Researcher: The target is a Flavonifractor peptidase S24/S26A/S26B/S26C domain-containing protein: MSKPVSPLEREILSGNPVVTMTSGDSMEPLLFDHDTRVVIRRAEGPLKRGDLPVYRRPSGQFVMHRVVRVGKNCYYTRGDNRYGTERVPQEWMLGVVTEIYRKERHFPVTDWRYRLYVALWGGLYPIRYLVHRGKAWIRKVR

The starting minibinder is: REREREREREREREREFRRAVRASRREFERERRRRRRLGLADENETPLFVFRRRAGGYEPSPIFANFRF

Computed backbone of the complex, before any changes:
């Protein structure tokens, strides 16, 4: 039994561009929760490490988290400012971010400066995780 | 020649899209402000704008979804 198709899912799969303003802190420092908008387009093929897909959980919730590893028939995703990884079946994938509007600038996800940010931020995850754990420990002791 | 004109039309469509996205910024800000006043949580209803090509350019239409970042 397939789940009901939502209006948003229908629009993405139809190939219409969808723009949203990011919310929450999962994608900091790249995507702040105001003045940053992203363009989501239908996914046209297999995703790669570093891509920022939009997928829909069985609960009906839409999620935009970065691919950190490509598996067999699935993807592993994580928000840029989150800890922990989600295994996402490839069937849940709907769209992918193609452009980012931040303040007065806009750039496609193919921009080399953006690709460098993605590589460095991903590579620094172990350090960010340790800093996160250290902050929690200090608060607990104090 | 015809290929070059097709590339020019594509670049024009991209400029139209970018203008439409920039113009929609105020609509996002109004919607965010409205939701704040009403005390609605972002996790239950996130405003998004679908851009459909119409005569003369892109027109945004609002849509709402349970969306997590």
């Amino acid at each position: 039994m397939s789940k009901p198709v939502s209006p948003l899912e229908r629009e993405i799969l139809s190939g219409n561009p969808v723009v949203t303003m990011t919310s929450g802190d999962s994608m900091e420092p790249l995507l702040f929760d105001h003045d940053t908008r992203v363009v989501i387009r239908r996914a046209e093929g297999p995703l790669k490490r570093g891509d920022l897909p939009v997928y829909r959980r069985p609960s009906g919730q839409f999620v935009m988290h970065r691919v950190v590893r490509v598996g067999k028939n699935c993807y592993y995703t994580r928000g840029d400012n989150r800890y922990g990884t989600e295994r996402v079946p490839q069937e849940w994938m709907l769209g992918v971010v193609t452009e980012i509007y931040r303040k007065e600038r806009h750039f496609p996800v193919t921009d080399w400066r953006y690709r460098l940010y993605v590589a460095l931020w991903g590579g620094l995850y172990p350090i960010r995780y340790l800093v996160h754990r250290g902050k929690a420990w200090i608060r607990k002791v104090r | 020649r015809e290929r070059e004109r097709e590339r020019e039309r594509e670049r024009e469509r991209e400029r139209e899209f970018r203008r439409a996205v920039r113009a929609s910024r105020r609509e996002f800000e109004r919607e965010r402000r409205r939701r704040r006043r009403l005390g609605l949580a972002d996790e239950n209803e996130t405003p998004l704008f679908v851009f459909r090509r119409r005569a003369g350019g892109y027109e945004p239409s609002p849509i709402f979804a349970n969306f997590r970042f």

Modeller: The structures and binding effects here are all predictions, so experiments might show something different.

Researcher: Binder F51 touches target P17 and V19, while the terminal F69 lies against target T20, T22, S23 and M64. Do F51→Y and F69→V damage binding?

Modeller: They don't; predicted binding is about the same, and the parent, our best design so far, stays. Y51 keeps its contacts and V69 meets target T22, M27 and M64, so the terminal ring seems dispensable.

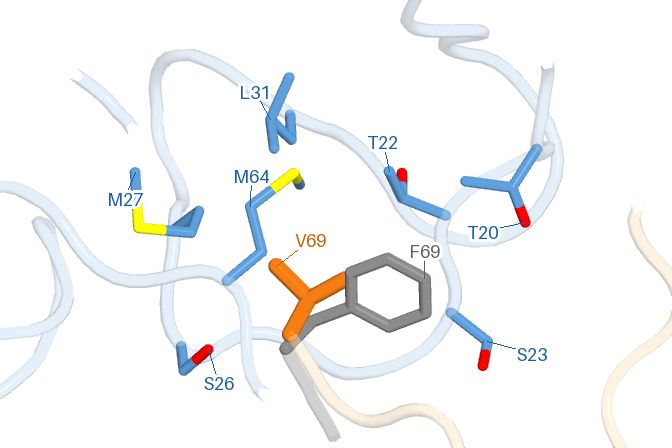
Binder F69→V is shown near target T22 and M64, with the old side chain gray, the new orange and target residues blue. Throughout, dashed lines are the polar contacts of just the one model drawn; only those that persist from model to model count as bonds in the text.

Researcher: Binder helix residues R18 and R22 touch target Y101. In the binder's first strand, L48 contacts target L8, V18 and T20, and F49 pairs with target V19's backbone. What happens with R18→S, R22→Q, L48→R and F49→M?

Modeller: Predicted binding weakens. Strand pairing survives, but Q22 loses a hydrogen bond to target E104, and R48 loses target V18. Charge probably suits that greasy patch poorly.

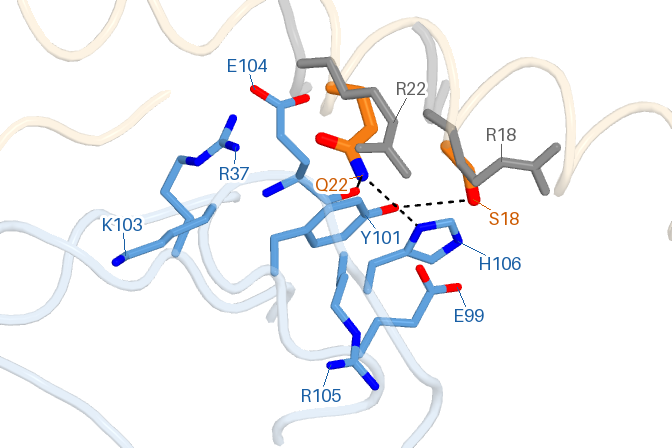
Binder R22→Q and R18→S are shown near target Y101, E104 and H106.

Researcher: Binder loop residue F67 nestles among target L8, V54, F62 and M64, the last also touched by F69. Is binding lower or higher after F67→L and F69→V?

Modeller: Lower, in the prediction. L67 loses target L8 and V54. Since V69 is tolerated in the first step, losing the ring at 67 is the likelier cause.

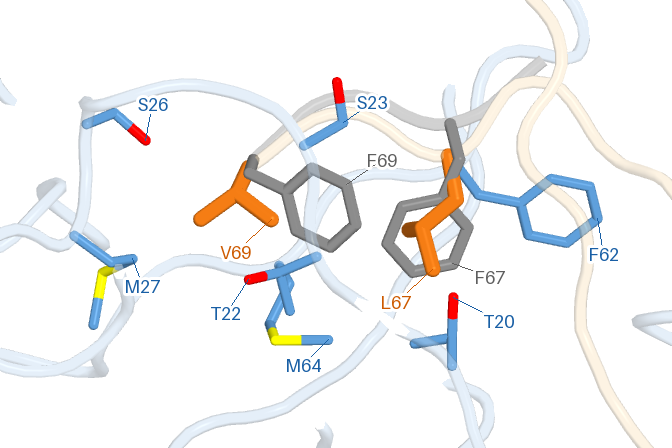
Binder F69→V and F67→L are shown near target T22, F62 and M64.

Researcher: Binder R25 forms a salt bridge with target D35, I63 touches target P7 and L8, and R68 pairs with the backbone of target F62 and M64. Do R25→W, I63→W, F67→W and R68→W sacrifice binding strength?

Modeller: Yes, predicted strength falls. The binder shifts, W63 has no stable contact, and the salt bridge and residue 68's backbone bonds disappear. The combined bulk may not fit.

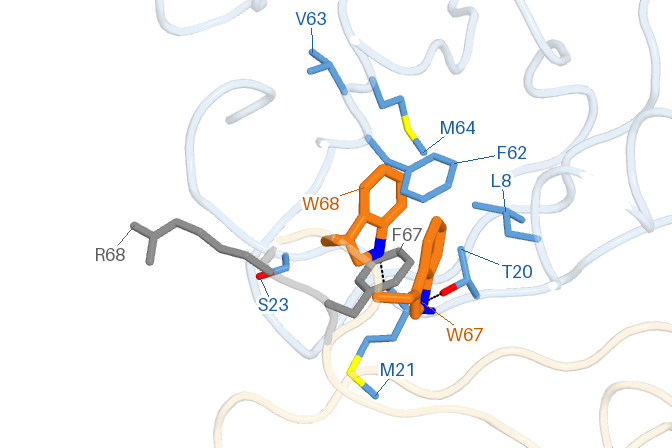
Binder R68→W and F67→W are shown near target T20 and F62, with the old binder overlaid on the new pose.

Researcher: Binder helix residue F17 touches target P17 and V39. Assess whether F17→Y damages binding alongside R22→V, L48→I and F67→I.

Modeller: It does; modelled binding suffers. Y17 loses target V39, I67 loses target V54 and M64, and binder N66 unpairs from target F62. Poorer filling at 67 may loosen the loop.

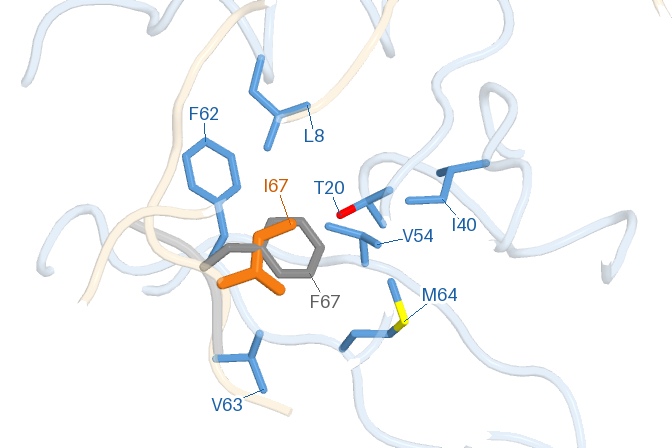
Binder F67→I is shown near target L8, V54, F62 and M64.

Researcher: Binder helix residue F28 covers target V19, T20, M21 and R37. What happens with F28→Y plus F17→I, L48→M and R68→Q?

Modeller: Predicted binding gets much weaker. Y28 retains only target M21, and I17 merely grazes the target. Q68 removes a positive charge near target R57 and R82 but loses the backbone bond to target M64. The losses probably outweigh any relief from repulsion.

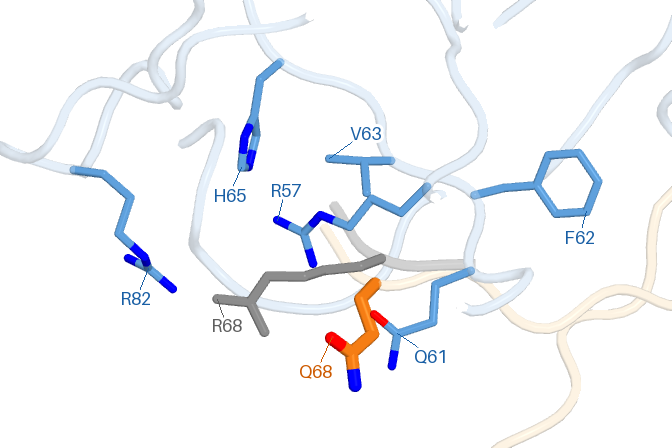
Binder R68→Q is shown near target R57, Q61, F62 and R82.

Researcher: Binder V50 rests against target E11 and N16, and I63 against target P7 and L8. Is binding lower or higher after V50→K and I63→F?

Modeller: Far lower, as modelled. No reliable bound arrangement emerges, so contacts cannot explain why.

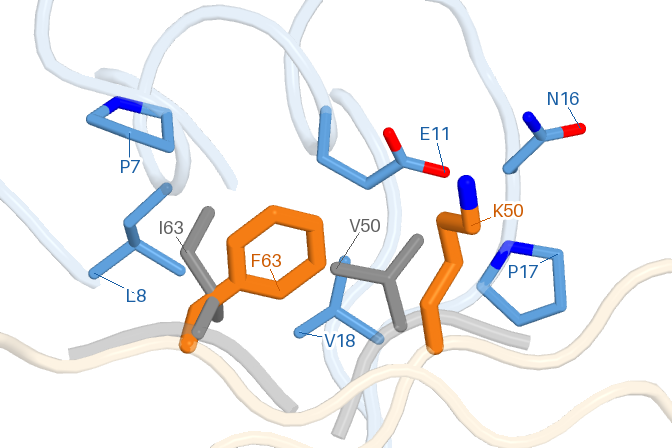
Binder V50→K and I63→F are shown near target P7, L8, E11 and N16.

Researcher: Binder P47 makes a backbone hydrogen bond to target T20. Does P47→I, with F17→L, F51→Y and F69→A, sacrifice strength?

Modeller: No, predicted strength improves, and this becomes the parent. I47 keeps that bond, L17 and Y51 still meet target P17, and A69 sheds its packing. Binder V21 gains target V39, and S24 hydrogen-bonds to target R37. The helix may sit better, though no single substitution can be credited.

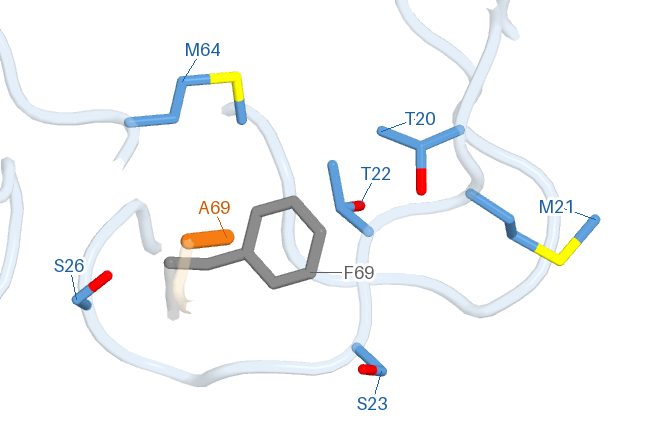
Binder F69→A is shown near target T22, S23, S26 and M64.

Researcher: Binder S24 now bonds to target R37, while L48, F49 and Y51 line target P17 through T20. Assess whether S24→W, L48→A, F49→W and Y51→H damage binding.

Modeller: They do; predicted binding suffers badly. The binder has no dependable placement, leaving the cause unclear.

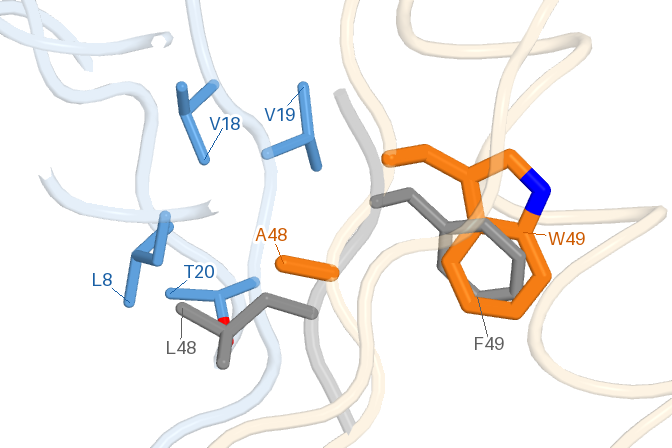
Binder L48→A and F49→W are shown near target L8, V18, V19 and T20.

Researcher: Binder F28 and L48 both touch target T20. What happens with just F28→Y and L48→M?

Modeller: Computed binding weakens sharply. M48 keeps leucine's partners, while Y28 gains hydrogen bonds to the target backbone but stops packing against target V19 and R37. Binder I47 loses its bond to target T20. The hydroxyl may disrupt a snug fit, though methionine could share the blame.

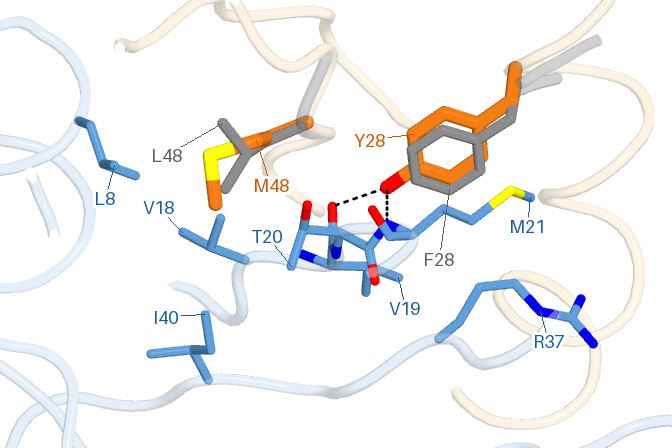
Binder F28→Y and L48→M are shown near target V19, T20, M21 and R37.

Researcher: Binder E14 and R25 form salt bridges with target R41 and D35, respectively. In the binder's second strand, I63 and A65 touch target L8. Is binding lower or higher after E14→D, R25→N, I63→R and A65→W?

Modeller: Much lower, by prediction, with no trustworthy pose. Charge and bulk beside target L8 are plausible but unconfirmed causes.

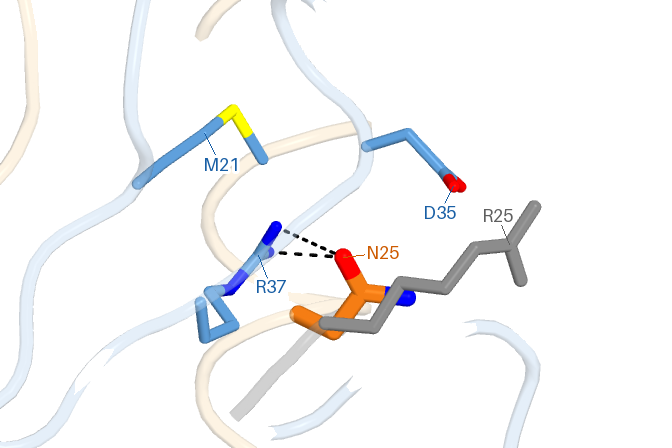
Binder R25→N is shown near target M21, D35 and R37.

Researcher: Binder F49 and N66 pair with the backbones of target V19 and F62, respectively. Do F49→L and N66→L sacrifice strength?

Modeller: Yes, a large loss is predicted, and the binder's position is uncertain. These side chains might support its fold, but contacts offer no answer.

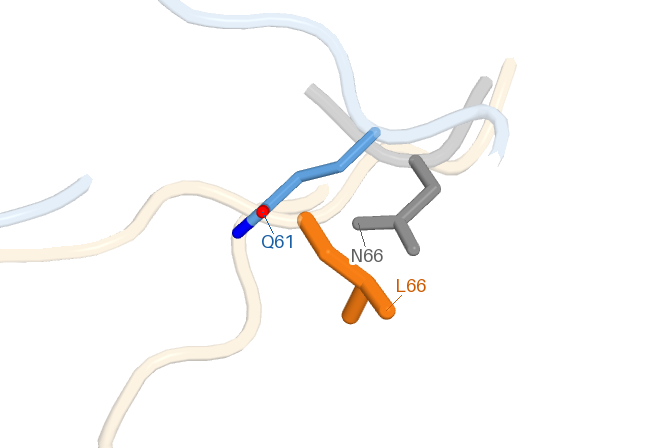
Binder N66→L is shown near target Q61.

Researcher: Binder E14 pairs with target R41, and L48 touches target L8, V18 and T20. Assess whether E14→W and L48→Q damage binding.

Modeller: They do, severely, in the model. W14 meets target E99 but gives up the salt bridge. Q48 hydrogen-bonds to target T20, while binder I47 no longer does. Both the lost charge pair and a polar group on a greasy patch could contribute.

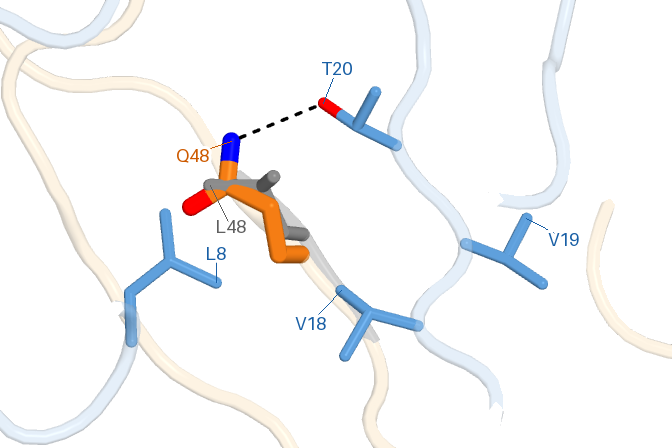
Binder L48→Q is shown near target L8, V18 and T20.

Researcher: Binder R22 hydrogen-bonds to target H106 and R37, and A65 touches target L8 and F62. What happens with R22→G and A65→L?

Modeller: Expected binding drops steeply. G22 loses target H106, and although L65 keeps its partners, binder L48 loses target L8. Glycine may destabilize the helix, and leucine may crowd its neighbours.

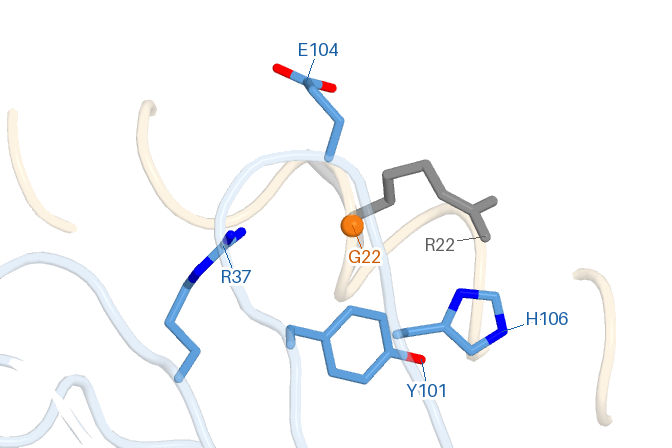
Binder R22→G is shown near target R37, Y101 and H106.

Researcher: Binder S24 bonds to target R37, and R52 forms a salt bridge with target E11. Is binding lower or higher after S24→L and R52→Y?

Modeller: Lower, as computed. L24 trades its hydrogen bond for contact with target V19, and Y52 bonds to target E11 without a complementary charge. The added packing apparently fails to compensate.

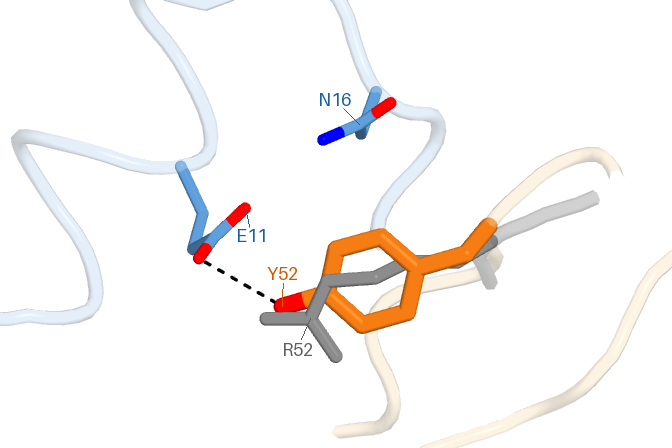
Binder R52→Y is shown near target E11 and N16.

Researcher: Binder R3 has no lasting target contact, while R25 touches target M21 and D35. Do R3→T and R25→P sacrifice strength?

Modeller: No, predicted strength improves, and both join the parent. T3 makes no steady contact, P25 rests against target R37, and binder R22 regains target Y101. Proline usually disrupts helices, and the salt bridge is gone, so the contacts don't clearly explain the gain.

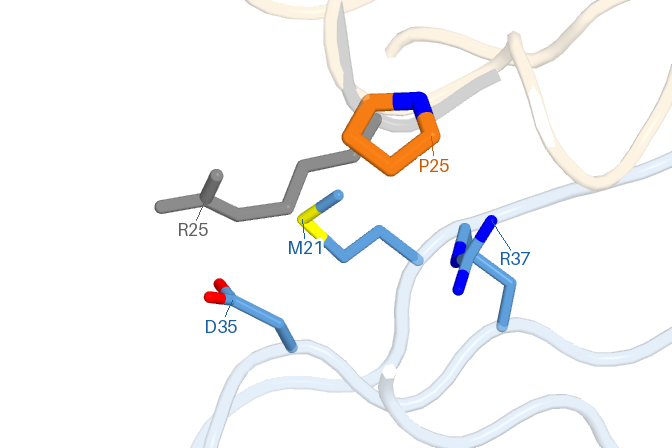
Binder R25→P is shown near target M21, D35 and R37.

Researcher: Binder L48 still touches target L8, V18 and T20, and Y51 meets target P17 and V19. Assess whether L48→Y and Y51→W damage binding.

Modeller: They do; predicted binding suffers greatly. Both keep their partners, but binder V21 and F28 lose contacts with target R37. The larger side chains may displace the helix.

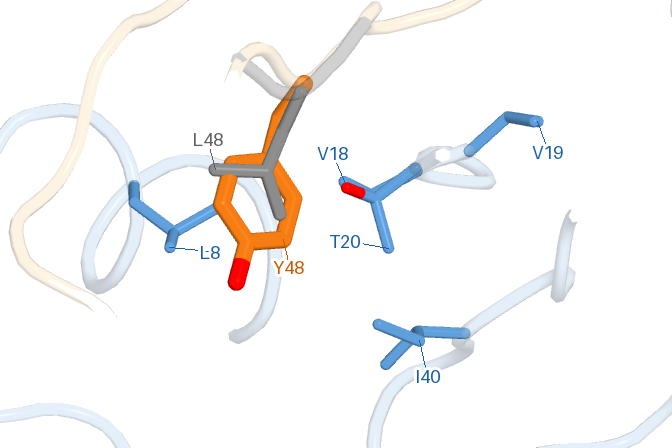
Binder L48→Y is shown near target L8, V18 and T20.

Researcher: Which design is best overall?

Modeller: The one carrying R3→T, F17→L, R25→P, P47→I, F51→Y and F69→A, predicted to bind far better than the start: RETERERERERERERELRRAVRASPREFERERRRRRRLGLADENETILFVYRRRAGGYEPSPIFANFRA

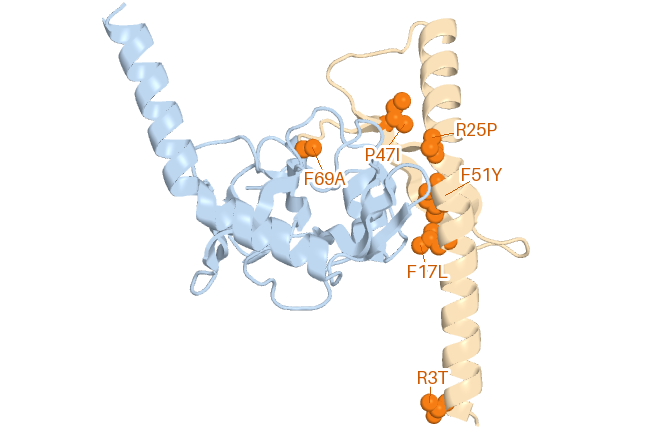
The final complex is shown with the target pale blue, the binder pale orange and substituted side chains as orange spheres.

Researcher: What does this target want from a binder?

Modeller: The predictions favor backbone pairing, from binder 49 and 51 to target V19 and P17, and from binder 66 and 68 to target F62 and M64. Around it they favor fitted hydrophobic side chains: phenylalanine at binder 28 and 67, with L48, I63 and a small A65 against target L8. Binder S24 and R52 supply polar partners for target R37 and E11, while binder 69 can be small.

They disfavor replacing binder L48 or F67, enlarging 63 or 65, and trading those polar partners for bulk. Because every step combines substitutions, these preferences for individual positions remain inferences.